Interviewer: The target is the toxin of a toxin-antitoxin system from Rickettsieae.

Target sequence: MVNSKPFISDCSITISWFFYDERDKYSDFTLDYCYKFRVIVPPLWKLEVTNVILIAEKRARIKSVEVIKIIDFLNSPPLNISNFNFSIHEIIQTARANNLTAYDTIYLLTAMHEGLPMATNDKALIKACHNNSMPLLYSELA

Starting minibinder sequence: GLTARDFERVVEEALARGASRAELRDALVALMREHGVSEENAEELARLIDEQPEAGYSKKLEFFLLFLLTMKFAREKGIISEEEYERWLAR

A model of the two together, with the target as the first chain:
């Protein structure tokens, strides 16, 4: 079967596209996939990715010109922000049922409500996707 | 008319063969010329691609950023229709 729809991404996957030491074959595959299909992220993602970028610049891991390019990419296709919002109650219930942080729970809930596969290297999110019969985006080359 | 897929194919083929930035630039310009884009617009895209700073990104990411630049340029110049650009955004 060929993957043929948008996917939900966590912060680590999107960040891995820009940071050499965080890349692996899976993250490279997700970047290739974005040529054809959109990546959807929850609003929380903007705060998480911003924090990572600011820390990386402060530690001289990237230069200011690189920050501008990362921002331009992250504000462009292929990235779209999901419109779903979740109550505190729903987040707590889902986090407990899946043994997740509140942050990871937002990604799981977004994937569930969008009805789309998730891309992540986070073991807790992978397990939660399996337990909820949520598809994970996978490489045909694997 | 030119579509997002036409540009995507050029970038994918350039990546597969290990092309340089200059070779990708030439391939994108050739695509535009083959579809009747003015020499002025083709040369402007070439200059925009050449002017991009070196950032130490992987070739795959660099080429994806150049693809995004090309799509924005093509929309701005009317090389691709607003309908094609919106369809590409909605994928």

Designer: All structures and effects here come from computational prediction, and real binding may differ.

Interviewer: The first variant puts phenylalanine in place of the binder's Tyr57. What happens?

Designer: That loop tyrosine hydrogen-bonds to the backbone of target Glu66 and rests against Lys69. With phenylalanine, the modelled interaction gets much stronger. The new ring lies against target Glu66, Lys69 and Ile70, so losing the hydroxyl probably lets it settle onto the nonpolar parts of those residues. This variant becomes the reference, the design that further substitutions build on.

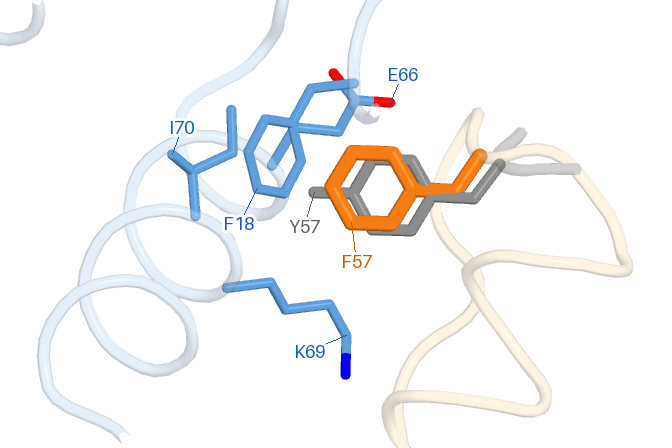
Phenylalanine (orange) in place of binder Tyr57 (gray), with target Phe18, Glu66, Lys69 and Ile70 in blue. Dashes in these pictures mark polar contacts in a single prediction; some don't hold up in repeat predictions, and the text doesn't count them.

Interviewer: What about tyrosine in place of Lys60, in the binder's fourth helix?

Designer: The lysine touches target Asp28 and Leu31 and forms a salt bridge with Asp32. Tyrosine is expected to reduce affinity sharply, and no reliable binding arrangement emerges. In this reference, a positive charge beside those acidic residues may be important.

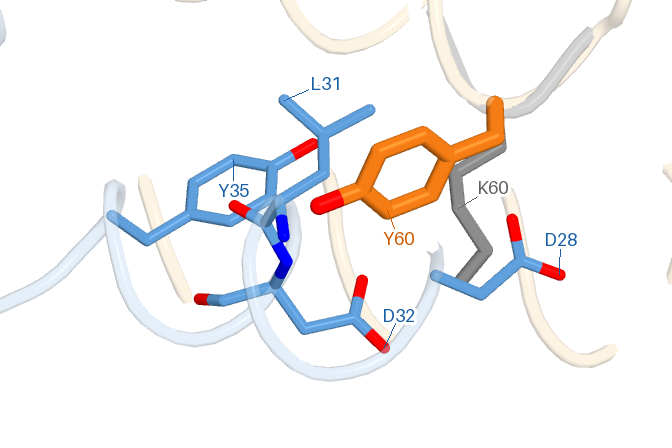
Tyrosine in place of binder Lys60, overlaid on the reference pose, with target Asp28, Leu31, Asp32 and Tyr35.

Interviewer: And arginine in place of Phe64, on the same helix?

Designer: Phe64 sits among target Leu31, Cys34, Tyr35, Phe73 and Pro78. The modelled interaction becomes far weaker, leaving the binder's position uncertain. Burying a charge in such a hydrophobic patch is probably costly.

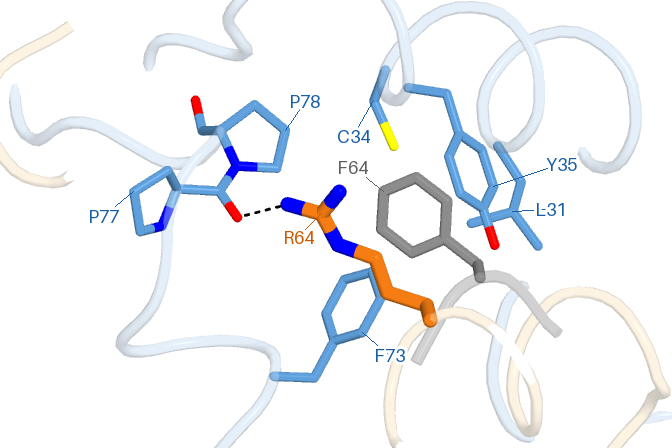
Arginine in place of binder Phe64, with target Leu31, Cys34, Tyr35, Phe73 and Pro78.

Interviewer: How does leucine in place of the binder's Lys60 fare?

Designer: Besides pairing with target Asp32, the lysine lays its chain against Asp28 and Leu31. A large drop in affinity is expected, and the complex has no dependable structure. Hydrocarbon alone apparently cannot do the lysine's job in this sequence.

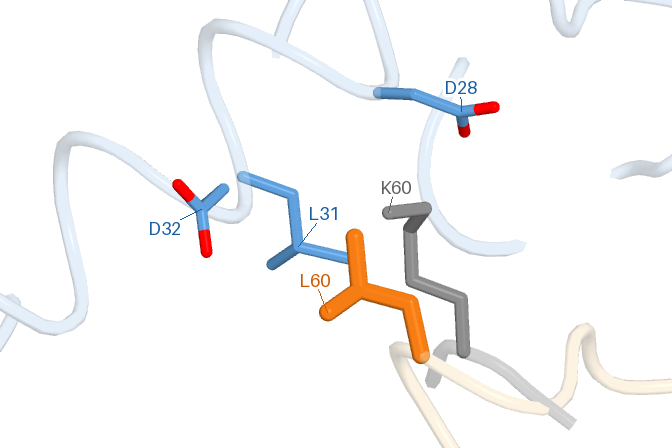
Leucine in place of binder Lys60, with target Asp28, Leu31 and Asp32.

Interviewer: Suppose the binder has asparagine in place of Phe57 and phenylalanine in place of Arg91.

Designer: Phe57 covers target Glu66, Lys69 and Ile70. Arg91, at the binder's tail, touches target Lys36 and Phe37 and hydrogen-bonds to the backbone at Lys36 and Arg38. Together the substitutions make the modelled interaction much weaker, with no trustworthy contacts to examine. Trading the loop's ring for a small polar group is a plausible cause, but either change could contribute.

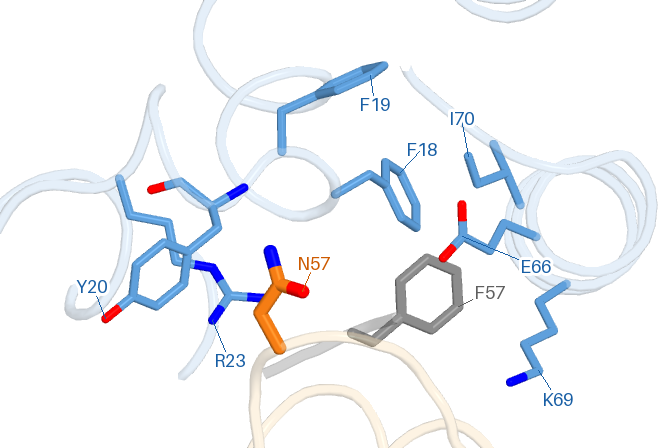
Asparagine in place of binder Phe57, with target residues including Tyr20, Glu66, Lys69 and Ile70.

Interviewer: What does asparagine in place of the binder's Lys60 do?

Designer: The reference still has lysine reaching target Asp28, Leu31 and Asp32. This substitution is expected to reduce affinity greatly, and the binder cannot be placed with confidence. A short, neutral amide cannot form the salt bridge, which seems to matter given the binder's other charges at this stage.

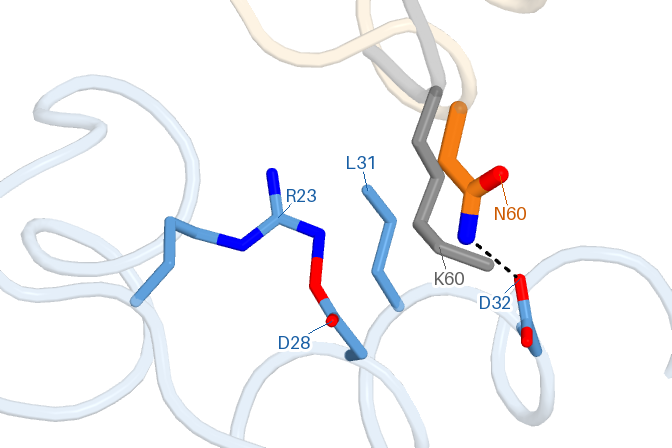
Asparagine in place of binder Lys60, with target Arg23, Asp28, Leu31 and Asp32.

Interviewer: Consider arginine in place of Glu8, with proline in place of Phe64.

Designer: Glu8, in the binder's first helix, touches target Tyr35 and makes a salt bridge with Lys36. Binder Phe64 fills the hydrophobic patch beside that tyrosine. The modelled interaction gets far weaker, and no clear arrangement remains. Proline removes the ring and may disrupt the helix, while arginine may repel target Lys36. Their effects cannot be separated here.

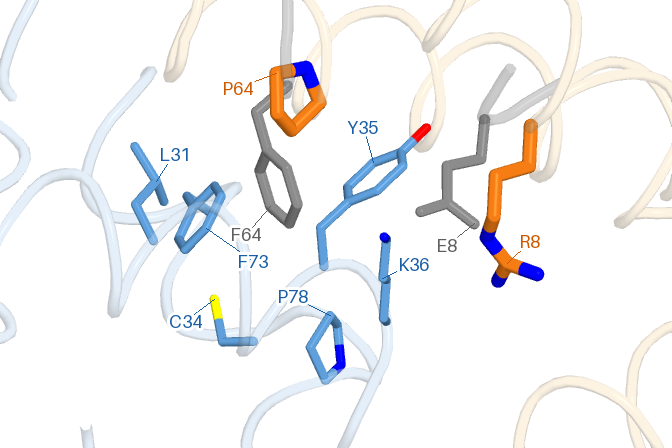
Proline in place of binder Phe64 and arginine in place of Glu8, with target residues including Leu31, Tyr35, Lys36 and Phe73.

Interviewer: And aspartate in place of Pro53, in the binder's loop?

Designer: The proline leans on target Val65 and Lys69. Affinity is expected to fall. Aspartate keeps only the Val65 contact, and binder Glu8 loses its salt bridge to target Lys36, although some contacts appear elsewhere. Proline's rigid, nonpolar ring probably seats the loop better.

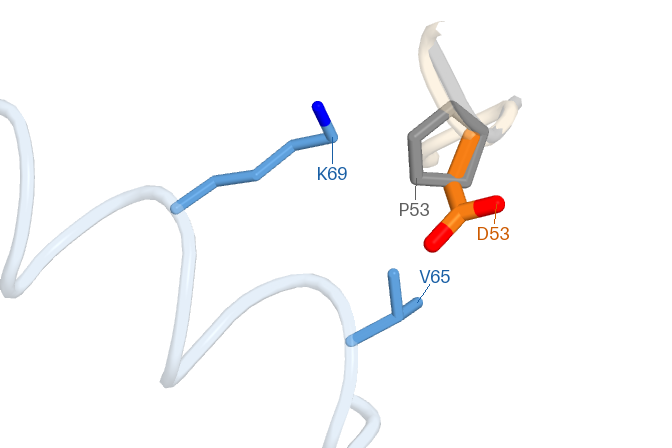
Aspartate in place of binder Pro53, with target Val65 and Lys69.

Interviewer: What about asparagine in place of the binder's Ala55, plus tyrosine in place of its Phe67?

Designer: Ala55 touches target Lys69 from the loop, and Phe67 meets target Tyr35 from the fourth helix. The pair weakens the modelled interaction. Asn55 touches target Glu66 instead, while Tyr67 stays against Tyr35, whose backbone now hydrogen-bonds to binder Arg91 rather than Trp88. Extra bulk or polarity at either site could be responsible.

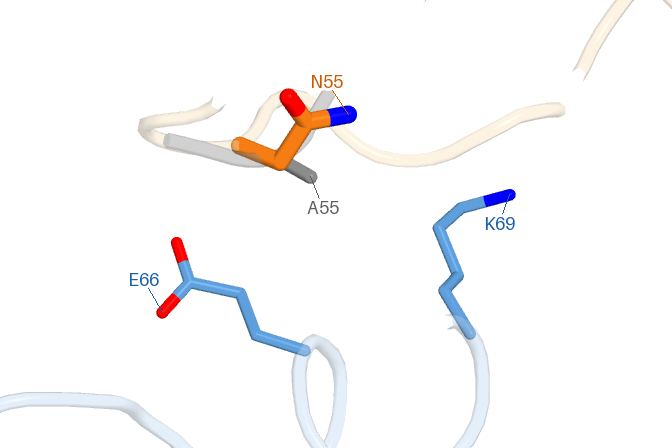
Asparagine in place of binder Ala55, with target Glu66 and Lys69.

Interviewer: Take leucine in place of Phe64 and methionine in place of Phe67.

Designer: Both binder rings contact target Tyr35, with Phe64 also reaching the surrounding hydrophobic patch. This variant is expected to reduce affinity severely, and it yields no credible complex. Since both replacements are nonpolar, aromatic size or shape likely matters at one or both positions.

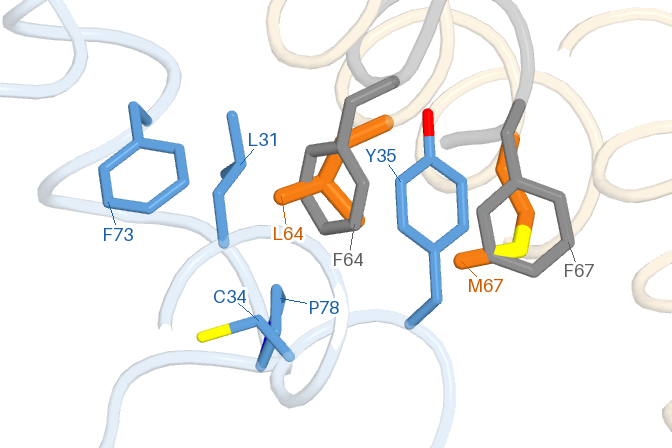
Leucine in place of binder Phe64 and methionine in place of Phe67, with target Leu31, Cys34, Tyr35, Phe73 and Pro78.

Interviewer: What follows from glutamine in place of the binder's Glu8?

Designer: The glutamate lies against target Tyr35 and pairs with the charge of Lys36. Here the modelled interaction gets stronger. Glutamine touches both residues without the salt bridge, and binder Ala55 gains contact with target Glu66. Perhaps the bridge does not repay the cost of drawing a charge out of water, but the contacts don't settle that. The new reference carries Gln8 and Phe57.

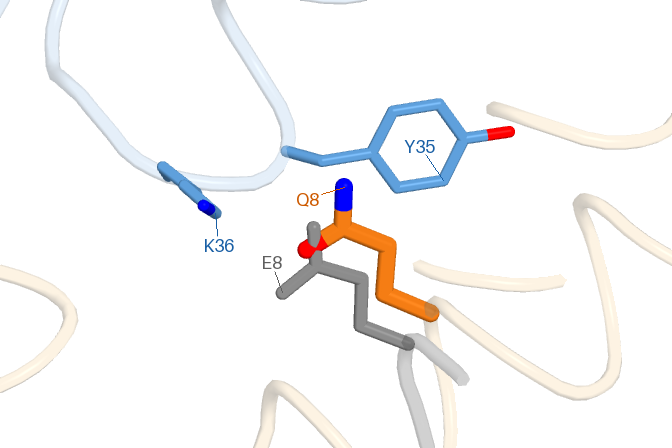
Glutamine in place of binder Glu8, with target Tyr35 and Lys36.

Interviewer: How about glutamate in place of Arg5, together with asparagine in place of Lys60?

Designer: Arg5, in the binder's first helix, holds a positive charge near target Lys36. Binder Lys60 touches target Asp28 and Leu31 and bridges to Asp32. The combination is expected to enhance affinity, and both substitutions join the reference. Glu5 has no consistent target contact, Asn60 only grazes target Arg23, Asp28, Leu31 and Tyr35, and the backbone of binder Phe57 gains a hydrogen bond to target Tyr20.

Asn60 fares very differently alongside Arg5 and Glu8, so context matters. Relieving repulsion near target Lys36 may make the salt bridge dispensable, though no variant isolates Glu5.

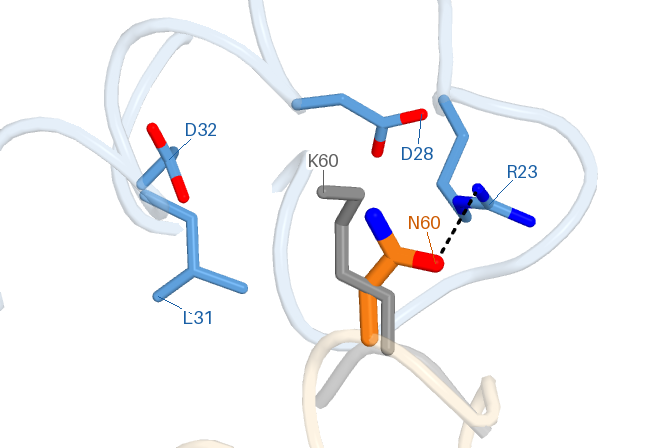
Asparagine in place of binder Lys60, with target Arg23, Asp28, Leu31 and Asp32.

Interviewer: And phenylalanine in place of Leu61?

Designer: From the binder's fourth helix, the leucine contacts target Phe18 and Leu31. Predicted affinity is essentially unchanged, so the reference keeps leucine. The ring additionally reaches target Trp17 and Phe73, but binder Phe57 loses its hydrogen bond to target Tyr20. The gains and the loss may cancel.

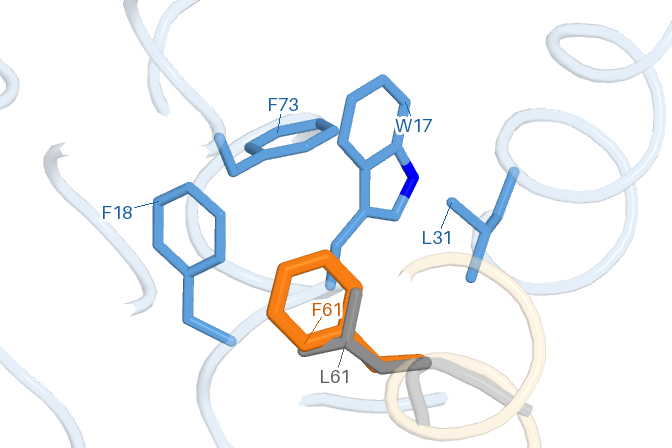
Phenylalanine in place of binder Leu61, with target Trp17, Phe18, Leu31 and Phe73.

Interviewer: What if the binder has alanine in place of Phe57 and aspartate in place of Phe63?

Designer: Phe57 rests on target Glu66, Lys69 and Ile70, whereas Phe63, in the fourth helix, only brushes target Tyr35. The modelled interaction is much weaker, with no well-defined placement. Losing the loop's ring could explain it, though aspartate might also destabilize the binder's helix.

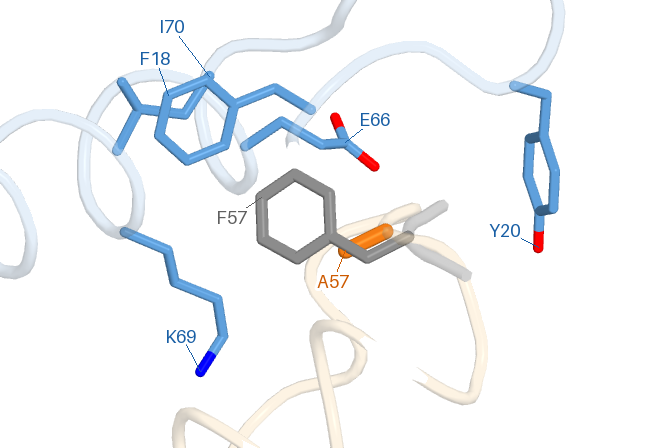
Alanine in place of binder Phe57, overlaid on the reference pose, with target Phe18, Tyr20, Glu66, Lys69 and Ile70.

Interviewer: How does methionine in place of Val11 compare?

Designer: This valine in the binder's first helix touches target Tyr35. The modelled interaction stays about level, and valine is retained. Methionine meets the same tyrosine, so its extra length seems to add nothing useful.

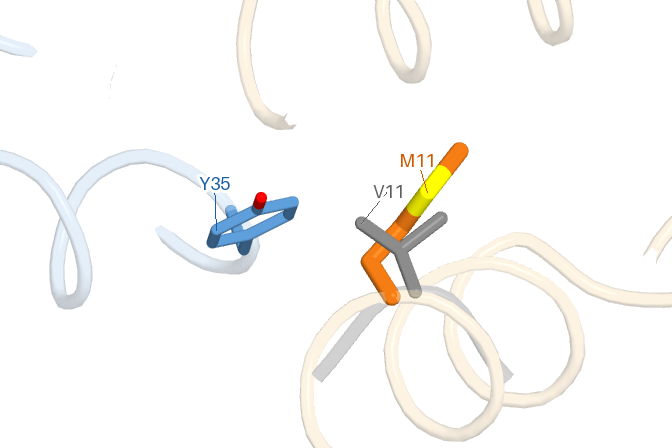
Methionine in place of binder Val11, with target Tyr35.

Interviewer: What about leucine in place of the binder's Phe67?

Designer: That ring's partner is target Tyr35. Leucine is expected to reduce affinity substantially, and the binding geometry becomes uncertain. With nothing else changed, this suggests that contact between the aromatic rings provides support a smaller aliphatic side chain cannot.

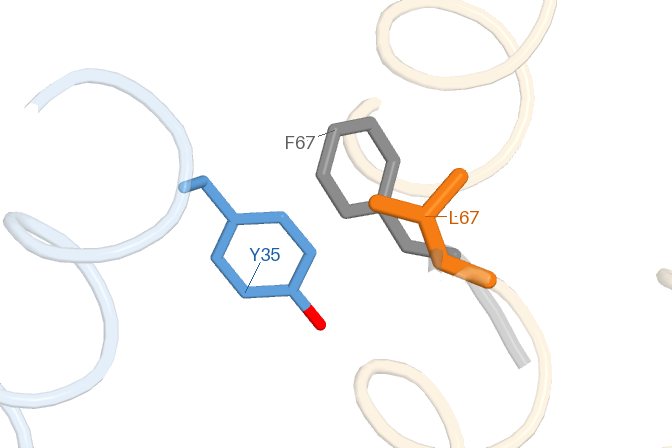
Leucine in place of binder Phe67, with target Tyr35.

Interviewer: And threonine in place of Ala55, with phenylalanine in place of Trp88?

Designer: Binder Ala55 touches target Glu66 and Lys69. Trp88, in the binder's fifth helix, lies against target Arg38 and Pro77, hydrogen-bonding through its side chain to the Tyr35 backbone and through its own backbone to Arg38. The modelled interaction gets weaker. Thr55 keeps alanine's contacts, but Phe88 only skims target Tyr35 and Arg38. Binder Phe57 also loses its bond to target Tyr20, while binder Glu12 and Arg91 gain contacts. Losing the tryptophan looks the likelier cause, although threonine cannot be excluded.

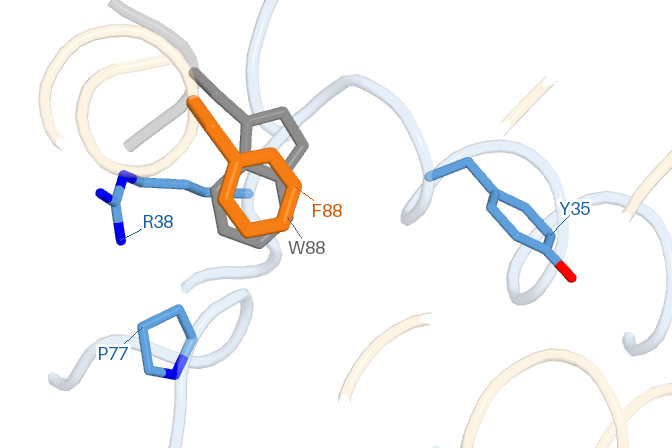
Phenylalanine in place of binder Trp88, with target Tyr35, Arg38 and Pro77.

Interviewer: What happens with isoleucine in place of Glu54?

Designer: This glutamate in the binder's loop has only marginal contact with target Val65. The substitution is expected to reduce affinity. Isoleucine reaches target Lys69, but binder Ala55 loses that contact, and the backbone of binder Gly56 loses its hydrogen bond to target Glu66. The branched side chain may shift the loop at its neighbours' expense.

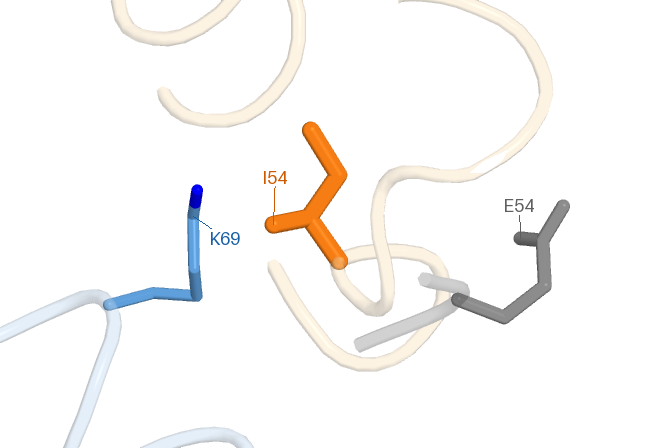
Isoleucine in place of binder Glu54, with target Lys69.

Interviewer: Which design comes out best overall?

Designer: It is the reference with glutamate in place of Arg5, glutamine in place of Glu8, phenylalanine in place of Tyr57 and asparagine in place of Lys60. Its modelled interaction is much stronger than the starting design's, and its interface is predicted with confidence.

Its sequence: GLTAEDFQRVVEEALARGASRAELRDALVALMREHGVSEENAEELARLIDEQPEAGFSKNLEFFLLFLLTMKFAREKGIISEEEYERWLAR

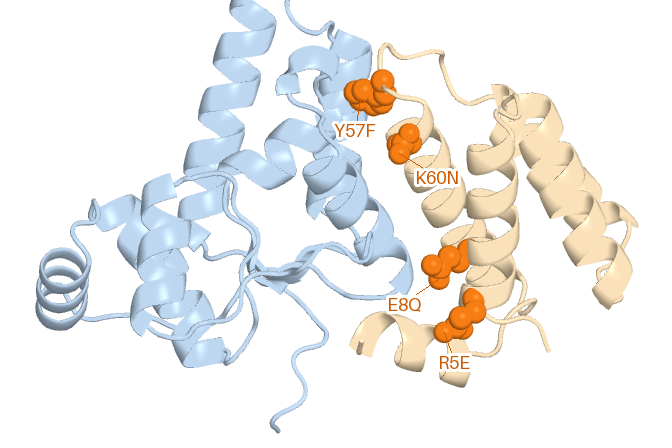
The whole final complex, with the target pale blue, the binder pale orange and side chains that differ from the start as orange spheres.

Interviewer: So what does this target want from a binder?

Designer: The predictions favor phenylalanine at binder positions 64 and 67, both against target Tyr35, with Phe64 extending into the patch around target Leu31, Phe73 and Pro78. They also favor phenylalanine at binder position 57, against target Glu66, Lys69 and Ile70. Trp88 appears worth keeping for its packing and hydrogen bonds, though it changes only as part of a pair. The supporting positions are more tolerant: 61 accepts leucine or phenylalanine, and 11 valine or methionine.

Near target Lys36, the predictions prefer neutral glutamine at binder position 8 and possibly no positive charge at 5. Position 60 depends on context, with asparagine favored only alongside Glu5 and Gln8. They argue against arginine at 64, leucine at 67, removing Lys60 without those accompanying changes, and disturbing the binder's loop from Pro53 to Phe57.